# Fitting an antibody to an ArsR-family regulator

The surface covered here is mostly helical, with neighboring strands and loops, and mixes hydrophobic, polar and charged side chains. It belongs to an ArsR-family DNA-binding transcriptional regulator from Rhodobacterales, and the binder is an antibody Fv. All structures and binding outcomes here come from computation, and none has been measured.

Target sequence: MTTRIDTAPEDTETDAVFAALAHTSRRRMLDHVRDTPGITVGALAAKFDTSRITVLNHLSVLTDAGLILSEKDGRTRKLFLNAAPMHAIQRRWIDAYGAYWAEQTLTLKDLAEAAFYSSNKDQTS

Starting design: VH: EVQLVQSGAEVKKPGSSVKVSCKASGYTFTEYIIHWVRQAPGQGLEWIGYIDPEDGTTKYAQKFQGRVTLTSDKSTSTAYMELSSLRSEDTAVYYCARFEFLLRYFDVWGQGTTVTVSS VL: DIQMTQSPSSLSASVGDRVTITCRASEHISKYLSWYQQKPGKVPKLLIYNANNLAEGVPSRFSGSGSGTDFTLTISSLQPEDVATYYCQHYKGGSYTFGQGTRLEIK

Predicted complex (target, then binder):
């Protein structure tokens, strides 16, 4: 799917991702899930010095934003990182930003080279 | 099969207390939060509070703060609701229910326990 | 605690009618709202979660909308089996409050 600059994710979905990322504990939860794919809800909660219900509420925000996927395995629930929403943000802004700066750098290079050759020409004249 | 089975009907006098039990089966008891909800005759659903069986953490609706105590017993997979200083308006069916945090709804309900408070 | 106010308290409609029930929260609850159906003598059954997501196994004639403080449950074409009391319920801020209910009857 080629949806870079011509089409972007729905603004509501993008807002949910940014809102979910705008909390230190939720970012740390994403780090733990990245580092331990399949971590259980219980094991994740144990890594935080807050109530399990507080961890569960944060986790619900992350799953609602599509950043974490869950799979029920019998009596436990396992968690996995979903990179797709962050890849969409990367494509829309970071890839486009890189292309913009690459173009500006080439322009500066061209101007600097023109000035250098003009200066040398004048001196030899 | 996931089930929540509650204790039987109770008839109480004003000023007394009632303790309702809710026995869970078919799942790991400590993995889910248990909520309590009541419904007076002909009235709507009213949230009372919850307990996390894993660590005993509770929260109560403001209306019930000071009169309700929620507890649980991991060894018997049973949650308890105790309501004190009973009044006639506490006459209701009391439900326990399991809340699915990731999907955000009550997915399993107990059958209900009728508590009648009369002089 | 956040208060939930449903409207109307009761209504009567014919089979095939479009039915709309509203729910207003006393403060902003984003999309953290669900709708339940309860028939006499039965436990509540989930219809809609997160304001507009249809629960598994629920007929597509049910839909939900809204965010913030104003929410709506719609039945696009009323069926005889839809006679019930309907409740909205929020789950934001560690509070779980139900609306007072809307009783739906068939004419």
């Amino acid at each position: 799917m080629t949806t870079r600059i011509d089409t972007a994710p729905e603004d509501t979905e993008t807002d949910a991702v940014f809102a979910a990322l705008a909390h230190t504990s939720r970012r740390r939860m994403l780090d733990h899930v990245r580092d331990t794919p399949g971590i259980t809800v219980g094991a994740l909660a144990a890594k935080f010095d807050t109530s399990r219900i507080t961890v569960l509420n944060h986790l619900s925000v992350l799953t609602d934003a599509g950043l974490i996927l869950s799979e029920k395995d019998g009596r436990t629930r396992k968690l996995f990182l979903n990179a797709a929403p962050m890849h969409a943000i990367q494509r829309r802004w970071i890839d486009a930003y890189g292309a913009y700066w690459a173009e500006q750098t080439l322009t500066l290079k061209d101007l600097a080279e023109a000035a250098f050759y003009s200066s040398n020409k004048d001196q030899t004249s | 099969e996931v089930q929540l089975v509650q204790s039987g009907a109770e008839v109480k006098k004003p000023g007394s207390s009632v303790k309702v039990s809710c026995k869970a089966s078919g799942y790991t008891f400590t993995e889910y939060i248990i909520h309590w909800v009541r419904q007076a005759p002909g009235q709507g659903l009213e949230w009372i509070g919850y307990i996390d069986p894993e660590d005993g953490t509770t929260k109560y609706a403001q209306k019930f703060q000071g009169r309700v105590t929620l507890t649980s017993d991991k060894s018997t997979s049973t949650a308890y609701m105790e309501l004190s200083s009973l009044r006639s308006e506490d006459t209701a069916v009391y439900y326990c229910a399991r809340f699915e945090f990731l999907l955000r709804y009550f997915d399993v309900w107990g059958q209900g326990t009728t508590v009648t408070v009369s002089s | 605690d956040i208060q939930m106010t449903q409207s109307p308290s009761s209504l009567s409609a014919s089979v095939g009618d479009r039915v709309t029930i509203t729910c207003r929260a006393s403060e902003h609850i984003s999309k953290y709202l669900s709708w339940y159906q309860q028939k006499p003598g039965k436990v509540p059954k989930l219809l809609i979660y997160n304001a507009n997501n249809l629960a598994e196994g629920v007929p597509s004639r049910f839909s939900g909308s809204g965010s913030g403080t104003d929410f709506t449950l719609t039945i696009s074409s009323l069926q005889p089996e839809d006679v019930a009391t309907y409740y909205c319920q929020h789950y934001k801020g560690g509070s779980y409050t139900f609306g007072q209910g809307t009783r739906l009857e068939i004419k």

H: and L: mark the antibody's heavy and light chains, each numbered sequentially; residues without a prefix are the target's. Each mutant is built on the best design so far, called the working design, and compared with it.

## Mutant 1

What happens with tryptophan in place of H:Phe101, lysine in place of L:Tyr32 and phenylalanine in place of L:Tyr91?

Result: The mutant is a poorer predicted binder and is set aside. At the start, H:Phe101 in CDR-H3 rests against Leu56 and makes a backbone hydrogen bond to Ser60, L:Tyr32 grazes Asp64, and L:Tyr91 has no consistent partner. The mutant cannot be placed reliably on the target, so contacts do not reveal the cause.

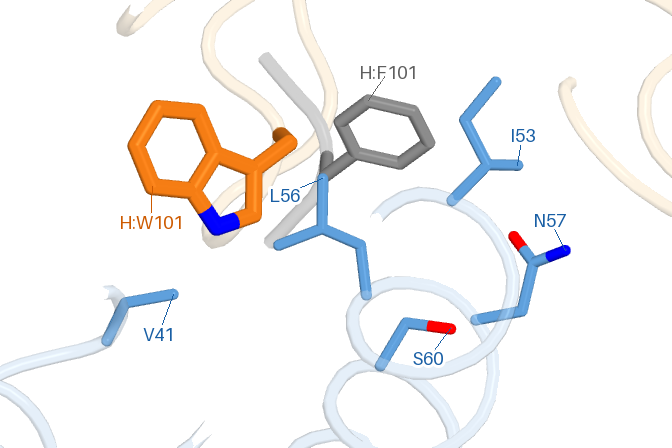
Tryptophan in place of H:Phe101 near Leu56 and Ser60, with the old side chain gray, the new one orange and target residues blue. Each close-up shows one of several predicted models, with close polar atoms joined by dashes; the text follows the consensus of the predictions, so the two can differ.

## Mutant 2

How do threonine in place of H:Arg104 and phenylalanine in place of L:Tyr32 fare?

Result: Predicted affinity decreases, and the starting design stays. H:Arg104 in CDR-H3 forms a salt bridge with Asp64, beside L:Tyr32. The mutant's position is uncertain, but short, neutral threonine cannot supply that charge pairing, which may explain the loss.

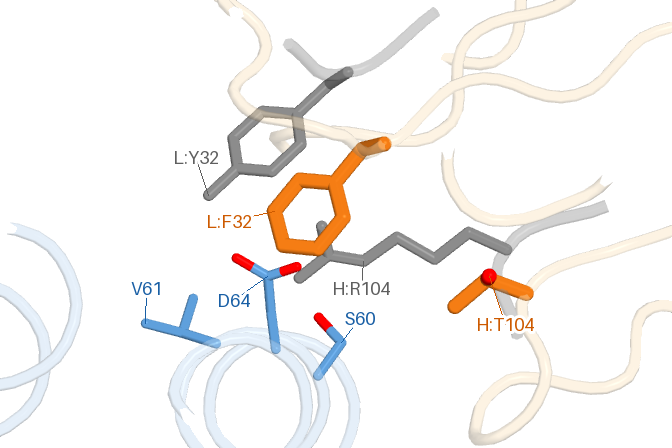
Threonine in place of H:Arg104 and phenylalanine in place of L:Tyr32, near Ser60 and Asp64.

## Mutant 3

What about leucine in place of H:Glu54, tryptophan in place of H:Phe101 and leucine in place of L:Tyr96?

Result: This mutant outperforms in silico and becomes the working design. H:Trp101 keeps the Leu56 contact and reaches Leu59, though the Ser60 hydrogen bond goes, and neighboring H:Leu102 now meets Thr63. H:Leu54 lies against Arg52 as the glutamate did, while L:Leu96, like the tyrosine, makes no lasting contact. Wider coverage of the target's leucines plausibly helps, but no mutation is tested alone.

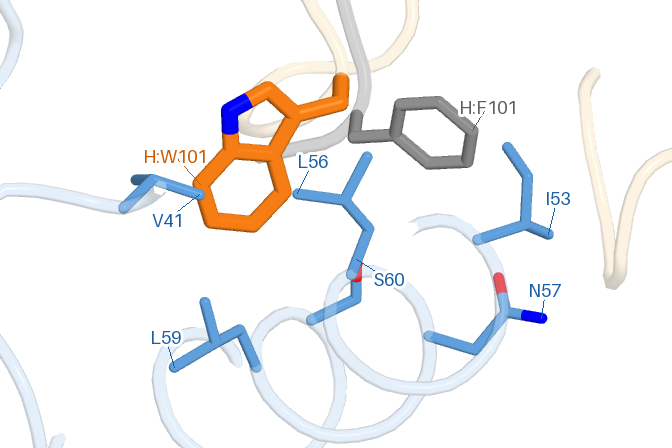
Tryptophan in place of H:Phe101, near Leu56, Leu59 and Ser60.

## Mutant 4

What follows from alanine in place of H:Thr30 and glutamine in place of H:Asp52?

Result: The mutant is predicted to bind far more weakly and is dropped. Both original residues hold Arg52, H:Thr30 through its backbone and H:Asp52 in CDR-H2 through a salt bridge. No dependable complex emerges. Since alanine retains the backbone groups, the missing charge is the likelier cause.

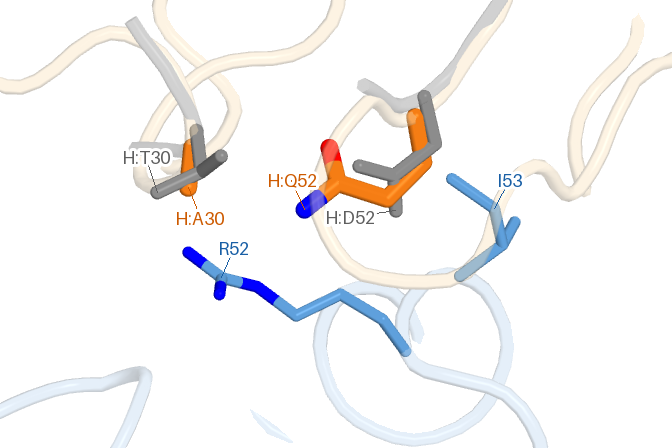
Alanine in place of H:Thr30 and glutamine in place of H:Asp52, near Arg52 and Ile53.

## Mutant 5

How does the design respond to isoleucine in place of H:Arg104 and leucine in place of L:Tyr32?

Result: It underperforms in silico, so neither is kept. In the working design, Asp64 pairs with H:Arg104 and accepts a hydrogen bond from L:Tyr32 in CDR-L1. The new arrangement is unresolved, but hydrocarbon side chains would probably leave that carboxylate without polar partners.

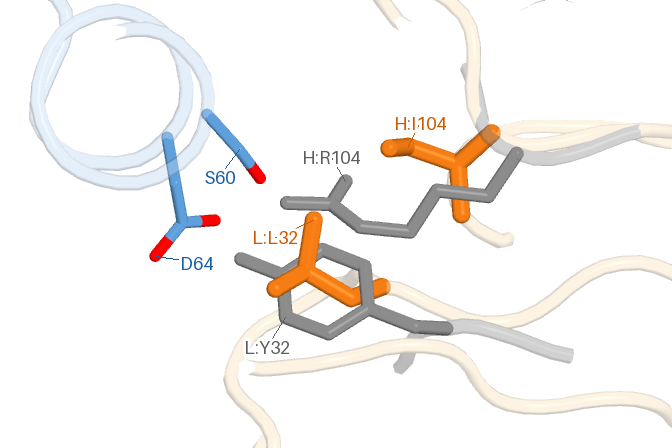
Isoleucine in place of H:Arg104 and leucine in place of L:Tyr32, near Ser60 and Asp64.

## Mutant 6

What do serine in place of H:Thr57 and aspartate in place of H:Arg104 do?

Result: The pair is computed to be strongly unfavorable and is discarded. H:Thr57 only brushes Ser51 and Ile53, whereas H:Arg104 bridges to Asp64. Reversing that charge could turn attraction into repulsion, although there is no trustworthy structure to confirm it.

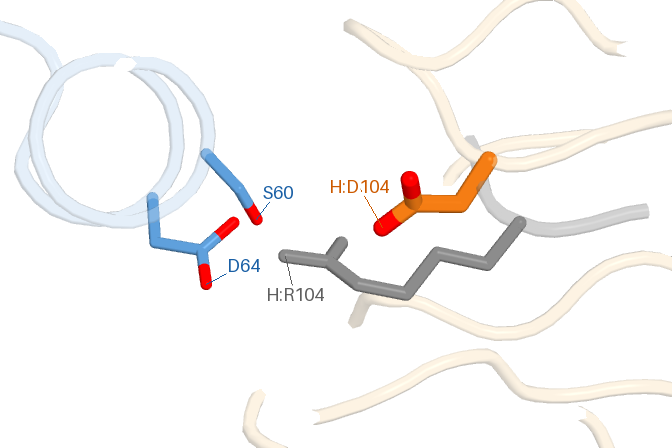
Aspartate in place of H:Arg104, near Ser60 and Asp64.

## Mutant 7

What comes of aspartate in place of H:Tyr27 and tryptophan in place of H:Ile33, both in CDR-H1?

Result: Predicted affinity decreases sharply, and the working design stands. H:Tyr27 hardly reaches Arg75, while H:Ile33 sits against Ile53. Tryptophan may be too bulky there, or losing the tyrosine may disturb the loop. The mutant's placement is too doubtful to decide.

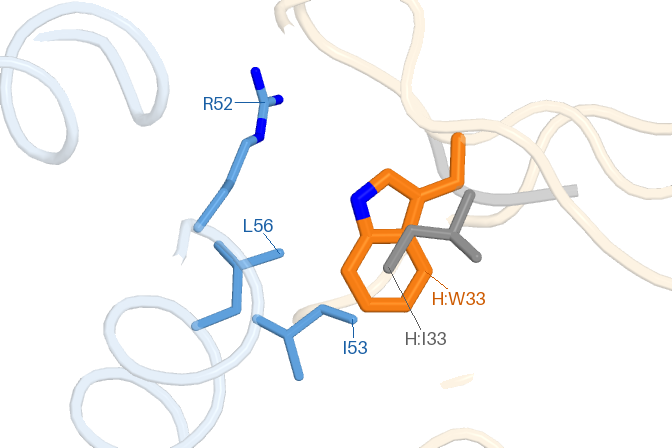
Tryptophan in place of H:Ile33, near Arg52, Ile53 and Leu56.

## Mutant 8

Do glutamine in place of H:Asp52 and glutamate in place of H:Thr57 help or hurt?

Result: This is a much poorer predicted binder and is not kept. Glutamine again removes the charge that pairs with Arg52, and the antibody finds no convincing position. An acid at H:57, previously at the fringe of Ser51 and Ile53, apparently does not compensate.

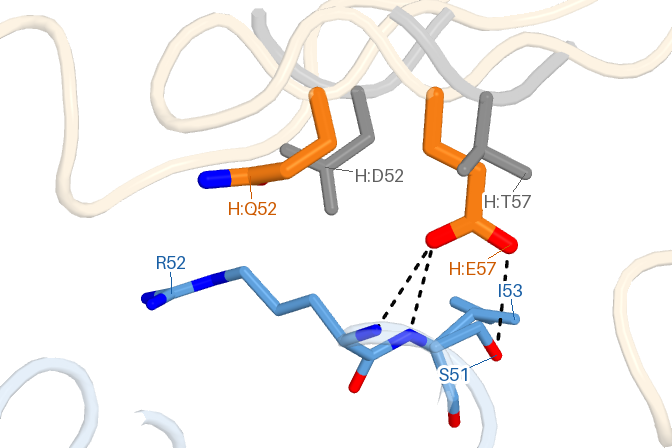
Glutamine in place of H:Asp52 and glutamate in place of H:Thr57, near Ser51, Arg52 and Ile53.

## Mutant 9

What is the effect of aspartate in place of H:Tyr32 and arginine in place of H:Thr57?

Result: Predicted affinity is about the same, so the working design remains. The tyrosine's hydrogen bond to Lys72 disappears, and H:Asp32 only skims Arg52. H:Arg57 makes fuller contact with Ser51 than threonine did. Loss and gain may cancel, or both may matter little.

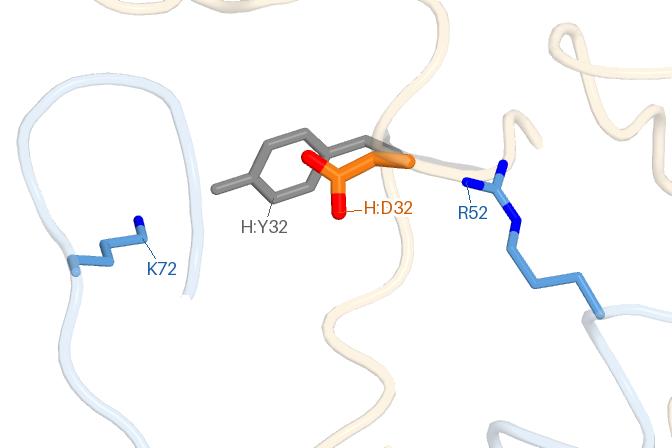
Aspartate in place of H:Tyr32, near Arg52 and Lys72.

## Mutant 10

Where do tyrosine in place of H:Trp101 and aspartate in place of L:Lys92 lead?

Result: The mutant is predicted to bind more tightly, and both mutations carry forward. H:Tyr101 keeps Leu56 but trades Leu59 for Ile53. Neither residue at L:92 steadily touches the target, yet the adjacent L:Gly93 backbone gains a hydrogen bond to Asn57, and H:Arg104 gains one to Ser60. Either mutation might help the loops settle against the helix.

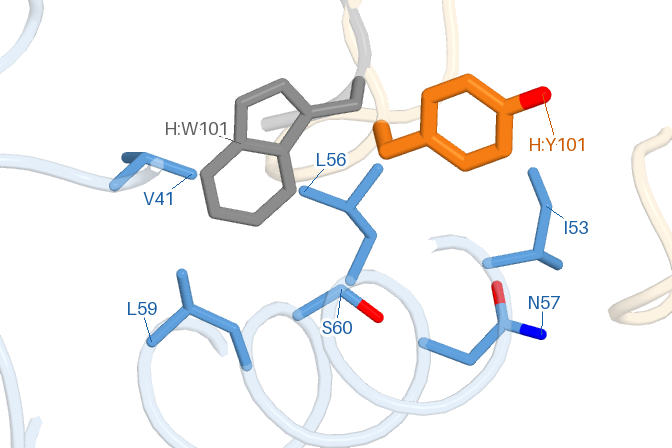
Tyrosine in place of H:Trp101, near Ile53, Leu56 and Leu59.

## Mutant 11

What happens with phenylalanine in place of H:Tyr101 and glycine in place of H:Leu102?

Result: The combination is computed to be unfavorable and is left behind. H:Phe101 retains Leu56 but not Ile53. H:Leu102 lies against Leu59 and Arg77, whereas glycine merely grazes Thr63. Lost nonpolar contact probably outweighs a new hydrogen bond from H:Asp55 to the Arg52 backbone.

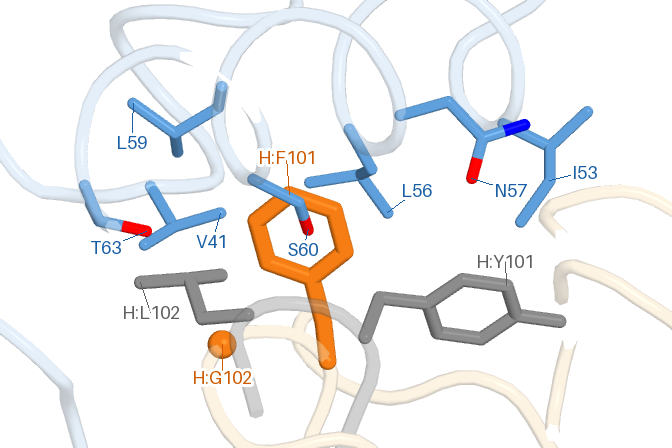
Phenylalanine in place of H:Tyr101 and glycine in place of H:Leu102, near Ile53, Leu56, Leu59 and Thr63.

## Mutant 12

How do leucine in place of H:Ile33 and valine in place of H:Arg104 fare?

Result: They underperform badly in silico and are dropped. H:Ile33 contacts Ile53, and H:Arg104 bonds to Ser60 and Asp64. Valine's side chain can make neither polar interaction, a likely cause, but without a reliable complex, leucine's different shape remains a suspect too.

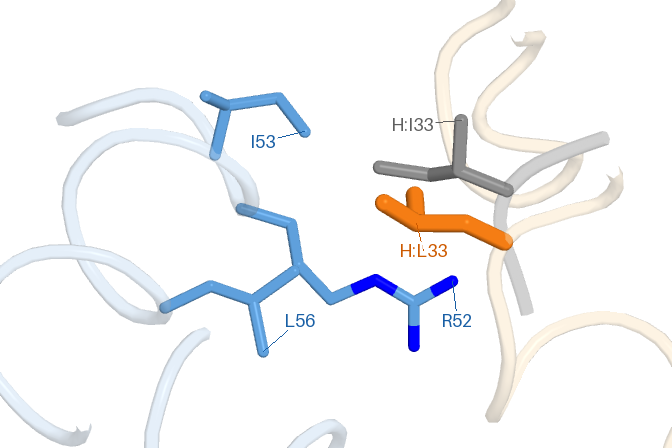
Leucine in place of H:Ile33, near Arg52, Ile53 and Leu56.

## Mutant 13

What about valine in place of H:Ile33 and arginine in place of L:Tyr32?

Result: Predicted affinity increases, giving a new working design. The smaller H:Val33 still touches Ile53. L:Arg32 replaces tyrosine's hydrogen bond and packing at Asp64 with a salt bridge. Extra positive charge beside this acid is a reasonable explanation, though valine may contribute.

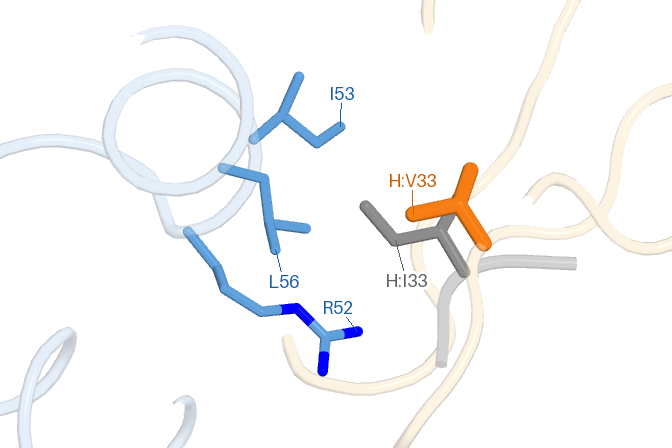
Valine in place of H:Ile33, near Arg52, Ile53 and Leu56.

## Mutant 14

What follows from tyrosine in place of H:Thr30 and histidine in place of H:Tyr101?

Result: The pair is computed to be roughly neutral and is not adopted. H:Tyr30 preserves the backbone hydrogen bond to Arg52. H:His101 keeps Ile53 and Leu56 and adds a hydrogen bond to Asn57. Elsewhere, H:Asp52 meets Ile53 and H:Asp55 bonds to the Arg52 backbone. These added contacts leave the tie unexplained.

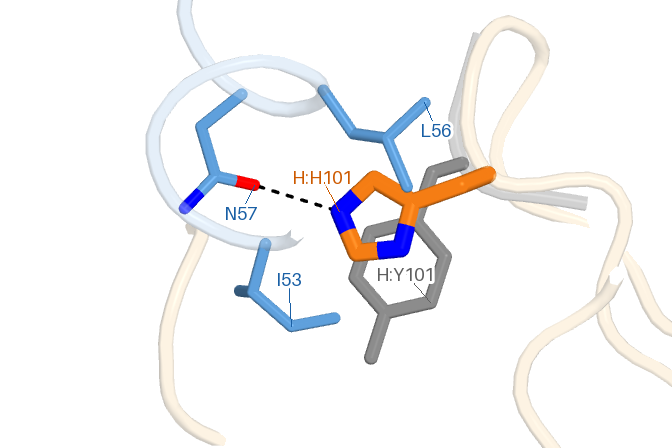
Histidine in place of H:Tyr101, near Ile53, Leu56 and Asn57.

## Mutant 15

What do tryptophan in place of H:Tyr101 and phenylalanine in place of L:Tyr91 do?

Result: They give a better predicted binder, and both are kept. H:Trp101 still covers Ile53 and Leu56, and now also lies against Asn57 and hydrogen-bonds to it, while L:Phe91 gives up the tyrosine's bond to that residue. H:Leu102 gains Leu56 and Ser60, and H:Asp52 gains Ile53; H:Val33 loses Ile53, and H:Glu31 loses its backbone bond to Arg52. A closer CDR-H3 fit may account for the gain. Both substitutions also appear in mutant 1, suggesting that the accompanying residues matter.

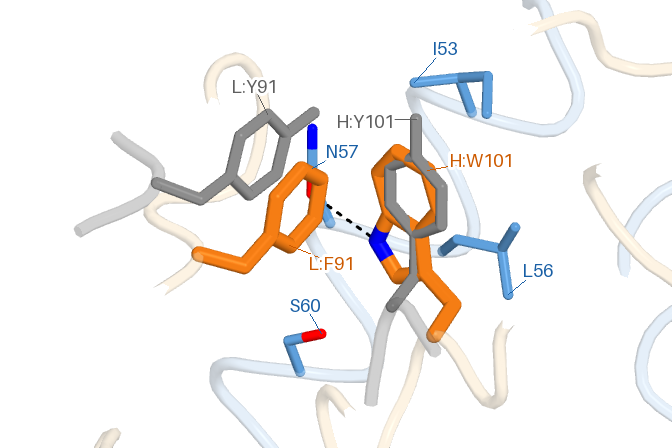
Tryptophan in place of H:Tyr101 and phenylalanine in place of L:Tyr91, near Ile53, Leu56 and Asn57.

## Mutant 16

What comes of glutamine in place of H:Leu102 and lysine in place of H:Arg104?

Result: The mutant is predicted to bind much more weakly and is discarded. H:Gln102 touches Leu59 and Arg77 but gives up Leu56 and Ser60. H:Lys104, though positive, hydrogen-bonds to Ser60 instead of pairing with Asp64. Either loss could be responsible, and a new bond from H:Asp55 to the Arg52 backbone apparently cannot compensate.

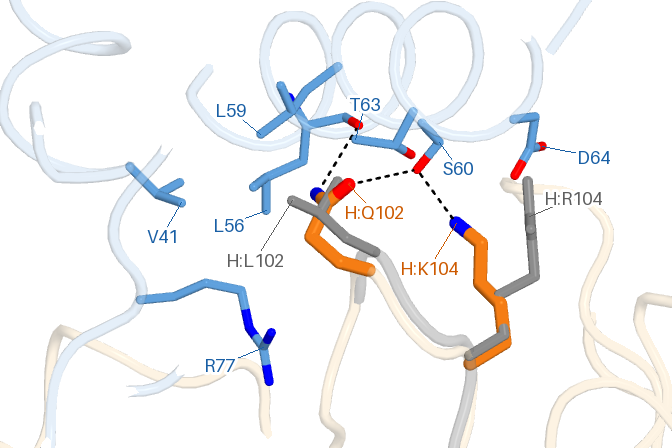
Glutamine in place of H:Leu102 and lysine in place of H:Arg104, near Leu56, Leu59, Ser60, Asp64 and Arg77.

## The resulting design

Mutant 15 is the best overall, a far better predicted binder than the start, although confidence in its modelled interface is only moderate. It carries H:Val33, H:Leu54, H:Trp101, L:Arg32, L:Phe91, L:Asp92 and L:Leu96.

Final design: VH: EVQLVQSGAEVKKPGSSVKVSCKASGYTFTEYVIHWVRQAPGQGLEWIGYIDPLDGTTKYAQKFQGRVTLTSDKSTSTAYMELSSLRSEDTAVYYCARFEWLLRYFDVWGQGTTVTVSS VL: DIQMTQSPSSLSASVGDRVTITCRASEHISKRLSWYQQKPGKVPKLLIYNANNLAEGVPSRFSGSGSGTDFTLTISSLQPEDVATYYCQHFDGGSLTFGQGTRLEIK

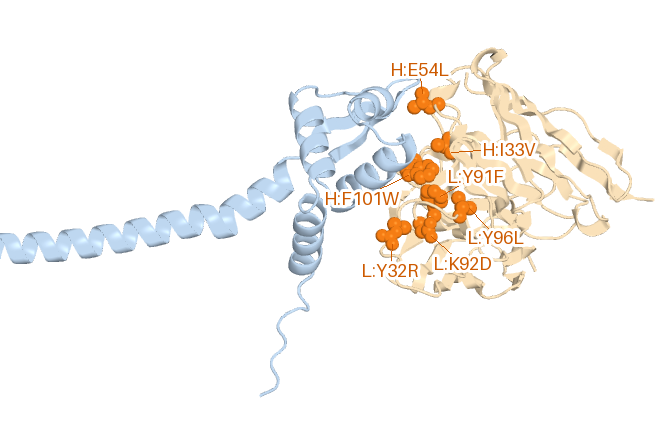
The whole final complex, with the target pale blue, the binder pale orange and side chains that differ from the start as orange spheres.

## What this target wants

Over Ile53, Leu56 and Leu59, the predictions favor an aromatic ring at H:101 beside leucine at H:102. The preferred ring seems to depend on its surroundings; in the final design, tryptophan combines packing with a hydrogen bond to Asn57, which the L:Gly93 backbone also engages.

Around that patch, they favor complementary charges: aspartate at H:52 for Arg52 and arginine at H:104 for Asp64, possibly helped by arginine at L:32. Arg52 also meets H:Leu54 and the H:Thr30 backbone. H:Glu100 pairs with Lys72 and Arg77, and H:Asp107 with Lys72, though neither is tested by mutation.

The predictions disfavor every mutant that replaces H:Arg104, even with lysine, along with those carrying glutamine at H:52, glycine or glutamine at H:102, or tryptophan or leucine at H:33, where β-branched isoleucine and valine are tolerated. Because the mutations always come in groups, each of these preferences is an inference.